Substitutions in a minibinder against a sugar ABC transporter ATP-binding protein

The target was a bacterial sugar ABC transporter ATP-binding protein: MIILENVSLDYPILDIGSHSLQVALTQKVKGLIGGKIGYSSNKACVKAIDEISLEIKDGQRIGIIGHNGSGKTSLLRLMSGIYSPTQGNIFIKGKIQSLTDFSLGMDPDVSGIKNIIFRLVFMGYTYTKAKQAIEEIVNFSELTEFIHLPMRTYSTGMFLRLAFAISTHLPPDILILDEVIGAGDESFKQKALARLDYLFTKSRIVILSSHDLGAVQKYCSHVILLNKGKIIAKGSPEEVIEAYLKQSSFAKTSIQ

The starting design was an 83-residue minibinder: DDDLDDDSDEFDDNDPDALEKWIARKLVKALRRRPEQTFNVLRHNRRTDGSDEHERFLARLGRYLRRHDPALYRLFREALAAQ

The two are predicted to dock like this:
């Protein structure tokens, strides 16, 4: 279950200086401790999310669509618990897996094996469970011959295979995807789609942000349309995608 | 202490303390580079896992931060204590 109540997210514009990292860290850490806190919102700011109220129930598959800069990524990070809202309340119940930042907690100077262990421990695995998962992850990624080499030697496709295999090893309660399902390496695409279909079946809630409206229509039960940090439409995929395309100069070529 | 300043990524897989120490060093590097995102992940994992092994790991990470980056240690402690 995910509940947003009048949620806003503001980015301060004027937070520059020799200590800006420490100030930004202090503000963001205070936001993470479970509520509205701390730093004043009276500075000049950009509203990335502007008073969103939304309830997502178990069983729902939510598509988030909108133009670049509409707030999709910020909304996903709020619902994943990575960001705390500037105003309003968020209630999240369940284990979250977000496929929005594969590079966080990985080191290109370290072997694929060591990166599997580190990333899984970073995701909350014990050392024992991380070691036990290695064989399945290596087999799924199809990187057996390269897994002992430093990841800086991997192609972009090899990196994405490994990162995907690690992140999708176990099904979560809440699955969050920020982009088209199956993007990337063609030889791995069908395997990745099959893994995602499995995760979709096992996850209680799925949230998908994508520019691929076909994938949204195929996989989502409900769609919301974002514009300038606000929900401007919600409903069935057919209804909301049609509304979106009617407002877009490219609507006539992609869906019909 | 002096091992934290070592950028070598070599460790003995047969030594469980060496693996845990290596992981702690990598997490400190991640905290220095992207503190907010890394803290968010650590808090969420603690809320969802809660195992004795995971809590021991967080305690070791805290001791490393206390010795090597007291300012980041204060933020780590506050982030994890608040629930």
């Amino acid at each position: 279950m995910i509940i947003l109540e009048n949620v806003s997210l503001d980015y301060p514009i004027l937070d520059i200086g020799s200590h800006s990292l420490q100030v930004a860290l202090t503000q963001k850490v205070k936001g993470l401790i479970g509520g509205k806190i701390g730093y004043s919102s009276n500075k000049a700011c950009v509203k990335a999310i502007d008073e969103i109220s939304l309830e997502i129930k178990d069983g729902q598959r939510i598509g988030i669509i909108g133009h670049n800069g509409s707030g999709k990524t910020s909304l996903l990070r709020l619902m994943s618990g990575i960001y705390s809202p500037t105003q309003g309340n968020i209630f999240i119940k369940g284990k979250i897996q977000s496929l929005t930042d594969f590079s966080l907690g990985m080191d290109p100077d370290v072997s694929g094996i060591k990166n599997i262990i580190f990333r899984l421990v970073f995701m909350g695995y014990t050392y024992t469970k991380a070691k036990q998962a290695i064989e399945e992850i290596v087999n799924f990624s199809e990187l057996t011959e390269f897994i002992h080499l430093p990841m800086r030697t991997y192609s972009t496709g090899m990196f994405l295979r490994l990162a995907f295999a690690i992140s999708t090893h176990l099904p979560p309660d809440i699955l969050i995807l920020d982009e088209v399902i199956g993007a990337g390496d063609e030889s791995f695409k069908q395997k990745a789609l099959a893994r995602l279909d499995y995760l979709f079946t096992k996850s209680r809630i799925v949230i998908l942000s994508s520019h691929d409206l076909g994938a949204v229509q195929k996989y989502c039960s409900h769609v919301i349309l974002l514009n300038k940090g606000k929900i401007i439409a919600k409903g069935s995929p057919e209804e909301v995608i049609e509304a979106y395309l009617k407002q877009s100069s490219f609507a006539k070529t992609s869906i019909q | 202490d002096d091992d934290l300043d070592d950028d070598s990524d070599e460790f003995d897989d047969n030594d469980p303390d060496a693996l845990e120490k290596w992981i702690a060093r990598k997490l400190v590097k991640a905290l220095r580079r992207r503190p907010e995102q890394t803290f968010n992940v650590l808090r969420h994992n603690r809320r969802t896992d809660g195992s004795d092994e995971h809590e021991r790991f967080l305690a070791r990470l805290g001791r490393y931060l206390r010795r090597h980056d007291p300012a980041l240690y204060r933020l780590f402690r506050e982030a994890l204590a608040a629930q």

All structures and binding effects here were computed rather than measured, and may be mistaken.

In round one, the substitutions modeled were E20D in the binder's first helix and L75I in its fourth, and they appeared to leave binding about the same. E20 had rested against the target's Y127, a contact the shorter aspartate lost, while position 75 had no lasting contact either way. The binder's K26 and F57 picked up packing that may have compensated. The starting sequence remained the working design.

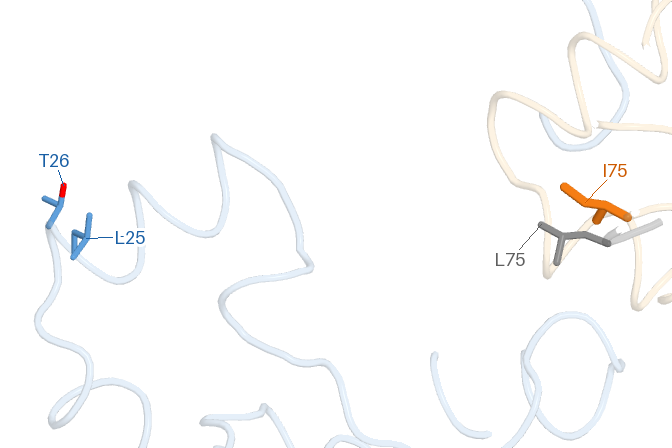
L75I is shown with target L25 and T26, with the old side chain in gray, the new one in orange and the target's residues in blue. Only one of the repeated predictions is pictured each time, with dashes for its possible hydrogen bonds; the text counts only contacts that most of the models share.

Round two brought N45V, in the second helix, flagged by the prediction as probably tighter than the working design. The asparagine had hydrogen-bonded to the backbone of the target's F122 and touched G124. Valine gave up that bond but lay against both M123 and G124, suggesting that a small nonpolar side chain was worth more here than the polar link. N45V was carried forward.

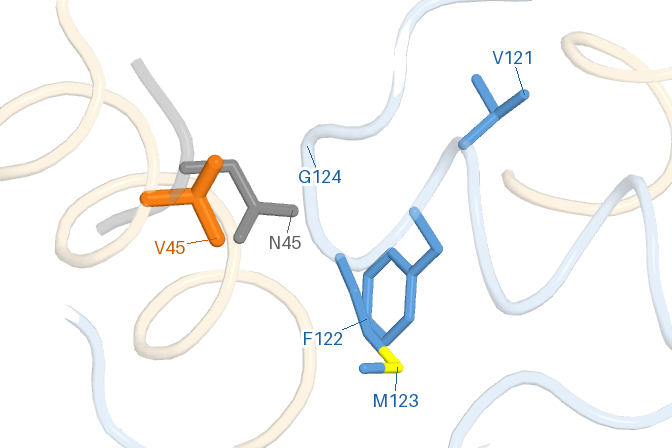
N45V is shown beside target V121, F122, M123 and G124.

With L19R engineered into the first helix in round three, the target was predicted to find the binder a tighter partner. Both leucine and arginine leaned on the target's Y127, but the binder shifted. Its loop residue D13 exchanged a backbone hydrogen bond to the target's K131 for a salt bridge and packing, and gained a hydrogen bond to Y127. The benefit may therefore have been indirect, outweighing contacts lost by the binder's W22 and R43. L19R was kept.

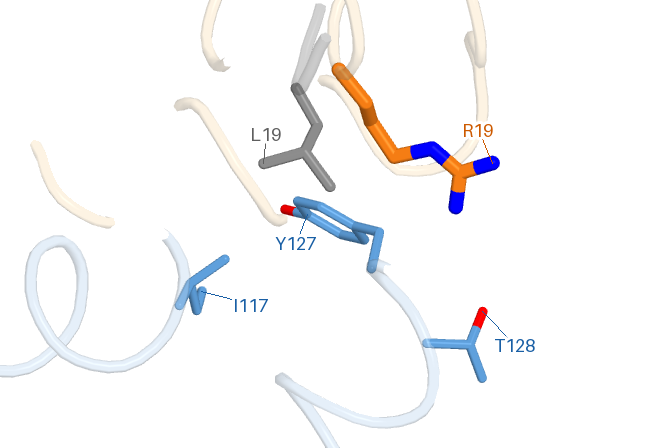
L19R is shown with target I117, Y127 and T128.

For round four, L27F in the first helix with E36K in the second, the computed call was that binding stayed flat. L27 already sat against the target's F118 and F122, and the larger ring also reached V121, while position 36 stayed out of the interface. The binder's L42 lost its contact with F122, so packing may have been redistributed more than improved. Neither substitution was kept.

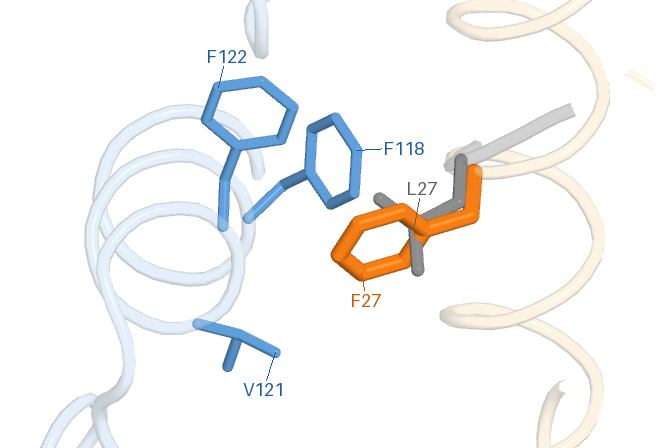
L27F is shown with target F118, V121 and F122.

Round five modeled D13M in the opening loop and Q37K in the second helix, and the pair appeared to impair binding severely. Methionine lost the aspartate's hydrogen bond to the target's Y127 and its salt bridge to K131. Q37 had fitted against the target's I82, Y83 and L104. Lysine let go of I82 and paired with the target's D101, but also came near its positively charged R77, and the binder shifted. Either the lost loop bonds or the repulsion could have been costly, and the working design stood.

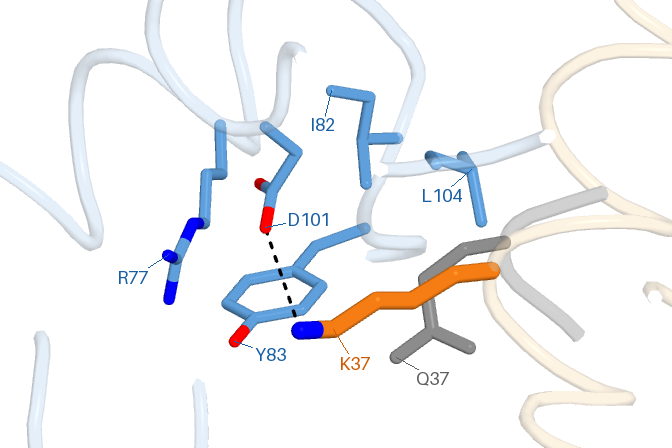
Q37K is shown among target R77, I82, Y83, D101 and L104.

In round six, L27F with F57I, the latter in the third helix, was flagged as probably tighter in the prediction. F27 met the same target residues as leucine had, F118 and F122, while I57 only grazed the target's V121, where phenylalanine had packed. Those contacts hardly explained a gain. Elsewhere, though, the binder's K29 formed a salt bridge with the target's D109 and its E53 bonded to the backbone of Y127, so the helices may have settled more favorably. Both substitutions entered the working design.

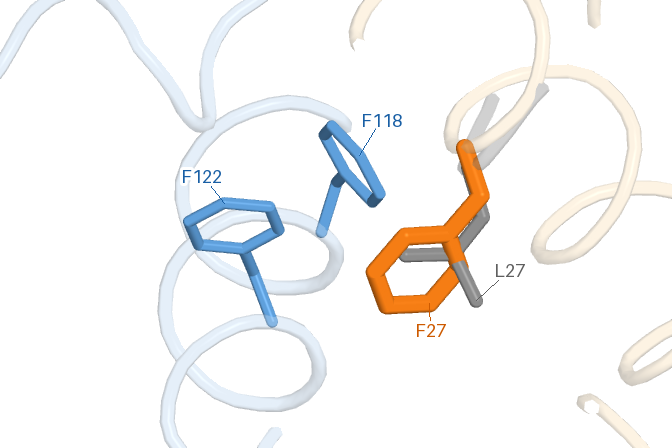
L27F is shown against target F118 and F122.

With D13V and Q37Y built in for round seven, the target was expected to find a far looser partner. Valine could not make the loop's polar links to the target's Y127 and K131, and the binder's nearby F11 also came off Y127. Tyrosine at 37 kept the target's I82 and L104 but lost Y83. The same two positions had again changed together, so their costs could not be separated. Both substitutions were dropped.

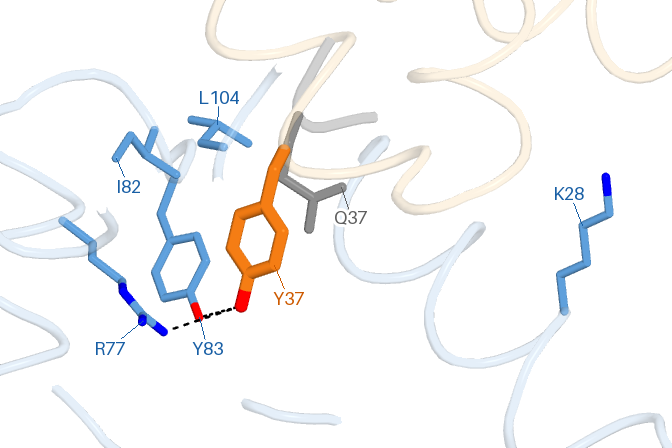
Q37Y is shown with target K28, R77, I82, Y83 and L104.

The call for round eight, R34G in the loop between the first two helices, was that predicted binding went sharply down. Arginine had formed a salt bridge with the target's D101 and lain along L104. Glycine, with no side chain, held neither, and the binder took up a different pose. R34 probably helped to position the binder, and glycine's flexibility may have added to the loss. The arginine stayed.

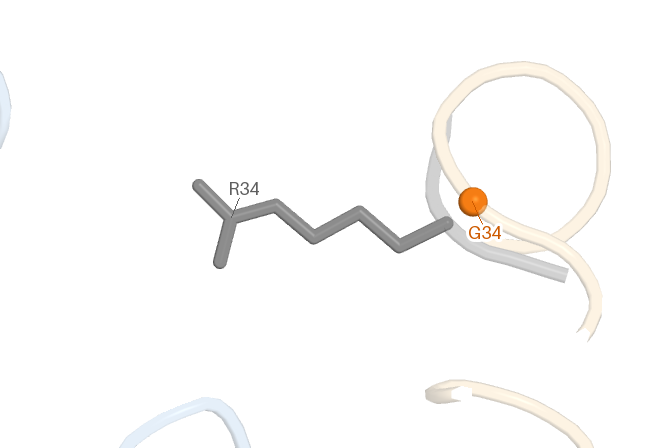
R34G is shown with the old binder laid onto the new pose and no target residue close enough to draw.

What was modeled in round nine was D13E, and it appeared to leave binding essentially unaffected. The longer glutamate lost some packing but preserved both the hydrogen bond to the target's Y127 and the salt bridge to K131. This suggested that the carboxylate mattered more to this loop than the exact length of the side chain. The working design retained D13.

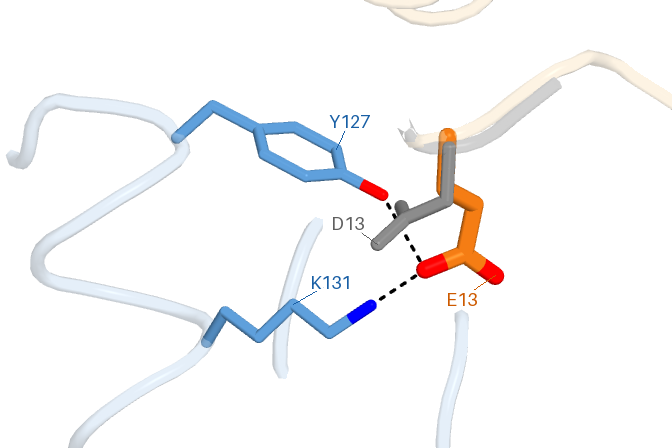
D13E is shown with target Y127 and K131.

Round ten paired K26R in the first helix with D49Y in the second, and the prediction flagged them as probably much looser. Arginine kept the salt bridge to the target's D107 and the contact with F118, and added F122. Tyrosine gave up the aspartate's salt bridge with the target's K95 and bonded to the backbone of V121, with the binder now docked differently. The bulky ring may have fitted poorly, although K26R could not be cleared. Neither was retained.

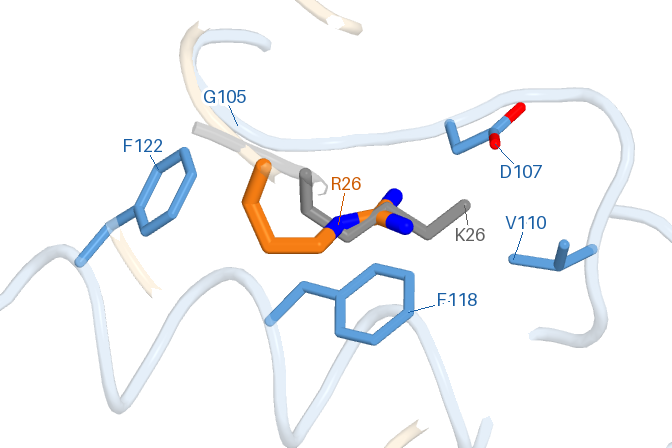
K26R is shown with target G105, D107, V110, F118 and F122.

Given D13Y and V41Y in round eleven, the target was predicted to find the binder a looser partner. In the second helix, V41 had touched the target's F122, and tyrosine extended that packing to L104 and M123. In the loop, however, Y13 merely brushed the target's K114 and Y127, and the aspartate's polar bonds were gone. The extra packing either failed to cover that loss or brought crowding of its own. The pair was set aside.

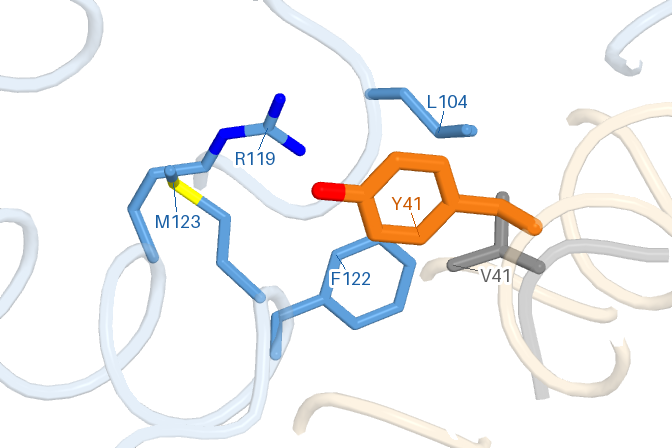
V41Y is shown with target L104, R119, F122 and M123.

For K29Q and I57M in round twelve, the computed call was flat. Glutamine in the first helix lost the lysine's salt bridges to the target's D107 and D109, and methionine in the third made no persistent contact, where isoleucine had skimmed the target's V121. Those bridges seemed dispensable, as charge pairs exposed to water often are, unless the methionine somehow offset their loss. The working design was unchanged.

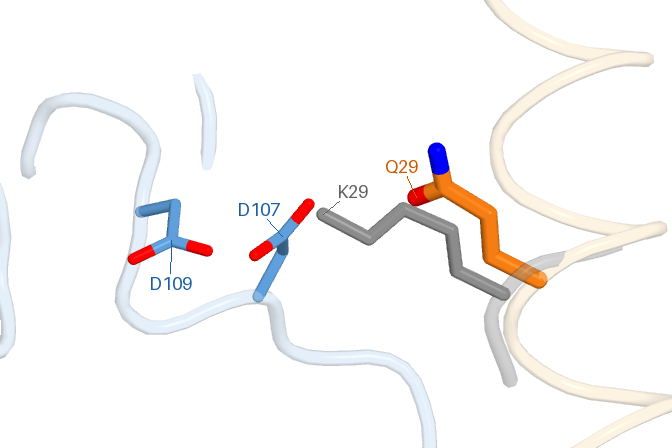
K29Q is shown with target D107 and D109.

Round thirteen modeled Q37K alone, and it appeared to weaken binding greatly. The glutamine's fit against the target's I82, Y83 and L104 disappeared, leaving lysine in glancing contact with S103 in a different pose. This substitution was thus damaging even with the binder's D13 intact. Repulsion from the target's R77, seen near this lysine in round five, was one possible reason. Q37 stayed.

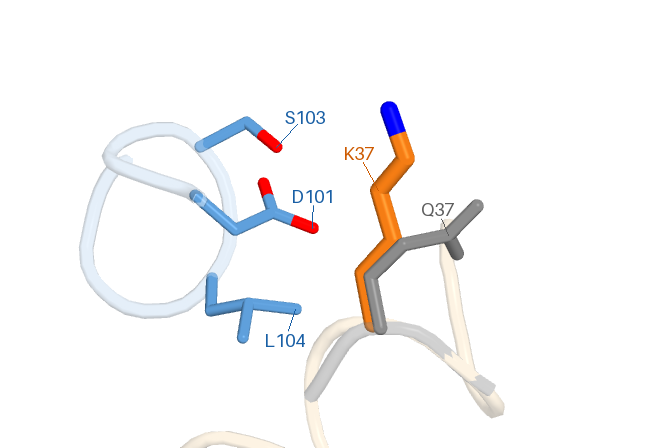
Q37K is shown with target D101, S103 and L104, the old binder laid onto the new pose.

In round fourteen, D15N and P16E, where the opening loop entered the first helix, were predicted to be probably indistinguishable from the working design. Neither position engaged the target steadily before or after, which likely explained why moving a charge and removing a proline mattered so little. They were not carried forward.

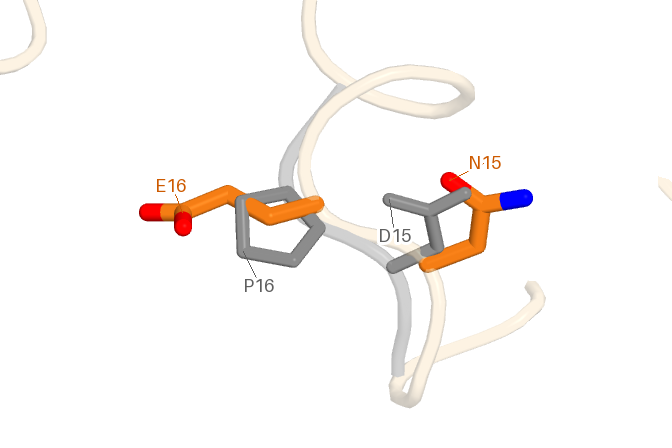
D15N and P16E are shown with no target residue near enough to draw.

With W22E engineered into the first helix in round fifteen, the target was expected to find a looser partner. Tryptophan had covered the target's K114 and F118. Glutamate made a salt bridge with K114 but left F118, and a charge pair apparently could not replace a broad ring lying against nonpolar surface. W22 was retained.

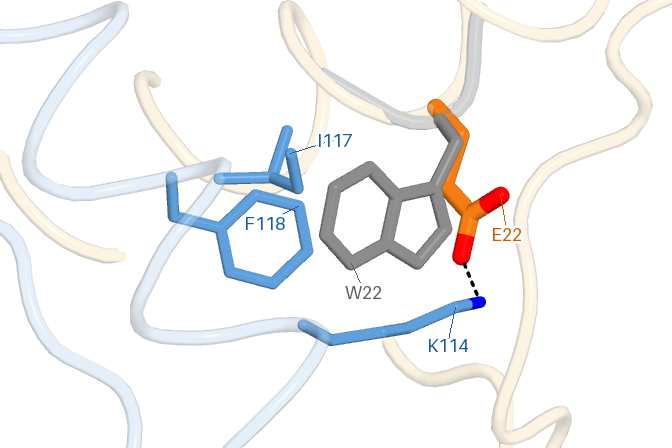
W22E is shown with target K114, I117 and F118.

The call for round sixteen, F27L with D49H, was that predicted binding went up. Restoring leucine at 27 preserved the contacts with the target's F118 and F122. Histidine at 49 lost the salt bridge to the target's K95 but still lay against that residue, while adding contact with G124 and a hydrogen bond to the backbone of M123. That closer fit was a plausible source of the gain, though neither substitution was tested alone. Both were adopted.

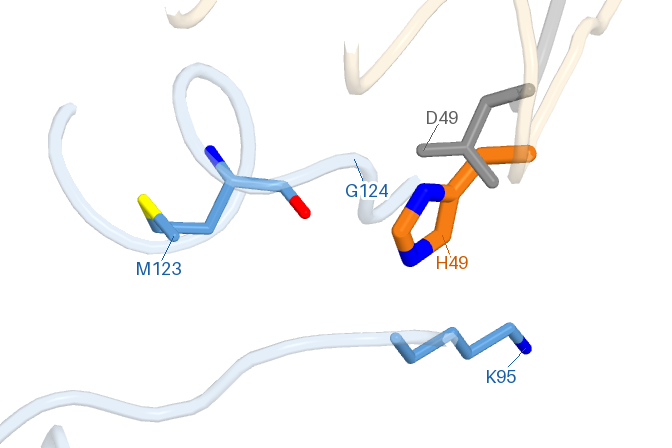
D49H is shown with target K95, M123 and G124.

Round seventeen modeled T38V and H49Y, both in the second helix, and they appeared to impair binding badly. The binder moved to a different pose, in which position 38 had left the target's F122 and only grazed its V29. Tyrosine at 49 traded all the histidine's contacts for hydrogen bonds to the backbone of the target's V121 and F122. As in round ten, tyrosine here accompanied a changed pose, hinting that it was too large, but each time a second substitution could have been responsible. Neither was kept.

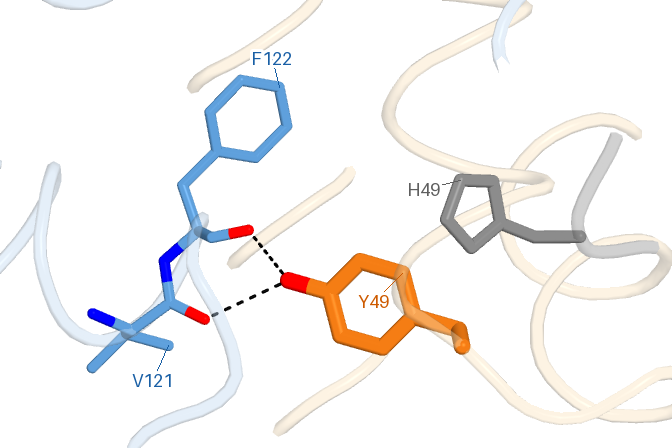
H49Y is shown with target V121 and F122, the old binder laid onto the new pose.

The best design overall was the one from round sixteen, carrying L19R, N45V, D49H and F57I. It was predicted to bind far better than the start, with a confidently modeled interface, and its sequence was: DDDLDDDSDEFDDNDPDAREKWIARKLVKALRRRPEQTFNVLRHVRRTHGSDEHERILARLGRYLRRHDPALYRLFREALAAQ

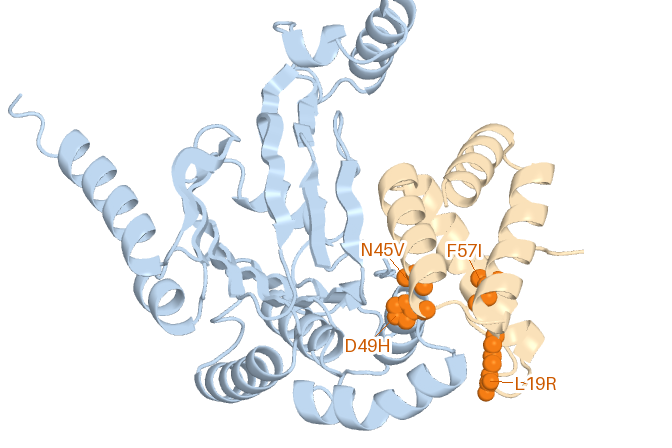
The whole final complex is shown with the target in pale blue, the binder in pale orange and the side chains that differ from the start as orange spheres.

What the predictions favored was, first, nonpolar cover for the target's F118, V121 and F122, supplied by the binder's W22, I23, L27, T38, V41 and L42. Tryptophan was preferred to an acid at 22, whereas 27 accepted leucine or phenylalanine. Beside that patch, the target's M123 and G124 suited a small nonpolar valine at binder position 45 and, less certainly, histidine at 49.

Around this core, the predictions favored arginine at binder position 19, an acid at 13 to engage the target's Y127 and K131, arginine at 34 beside its L104, and neutral glutamine at 37 against its I82, Y83 and L104. They argued directly against glycine at 34 and lysine at 37 and, from paired substitutions only, against removing the acid at 13 or placing tyrosine at 37 or 49. Adding a salt bridge was no guarantee of better predicted binding, particularly when it came at the cost of packing.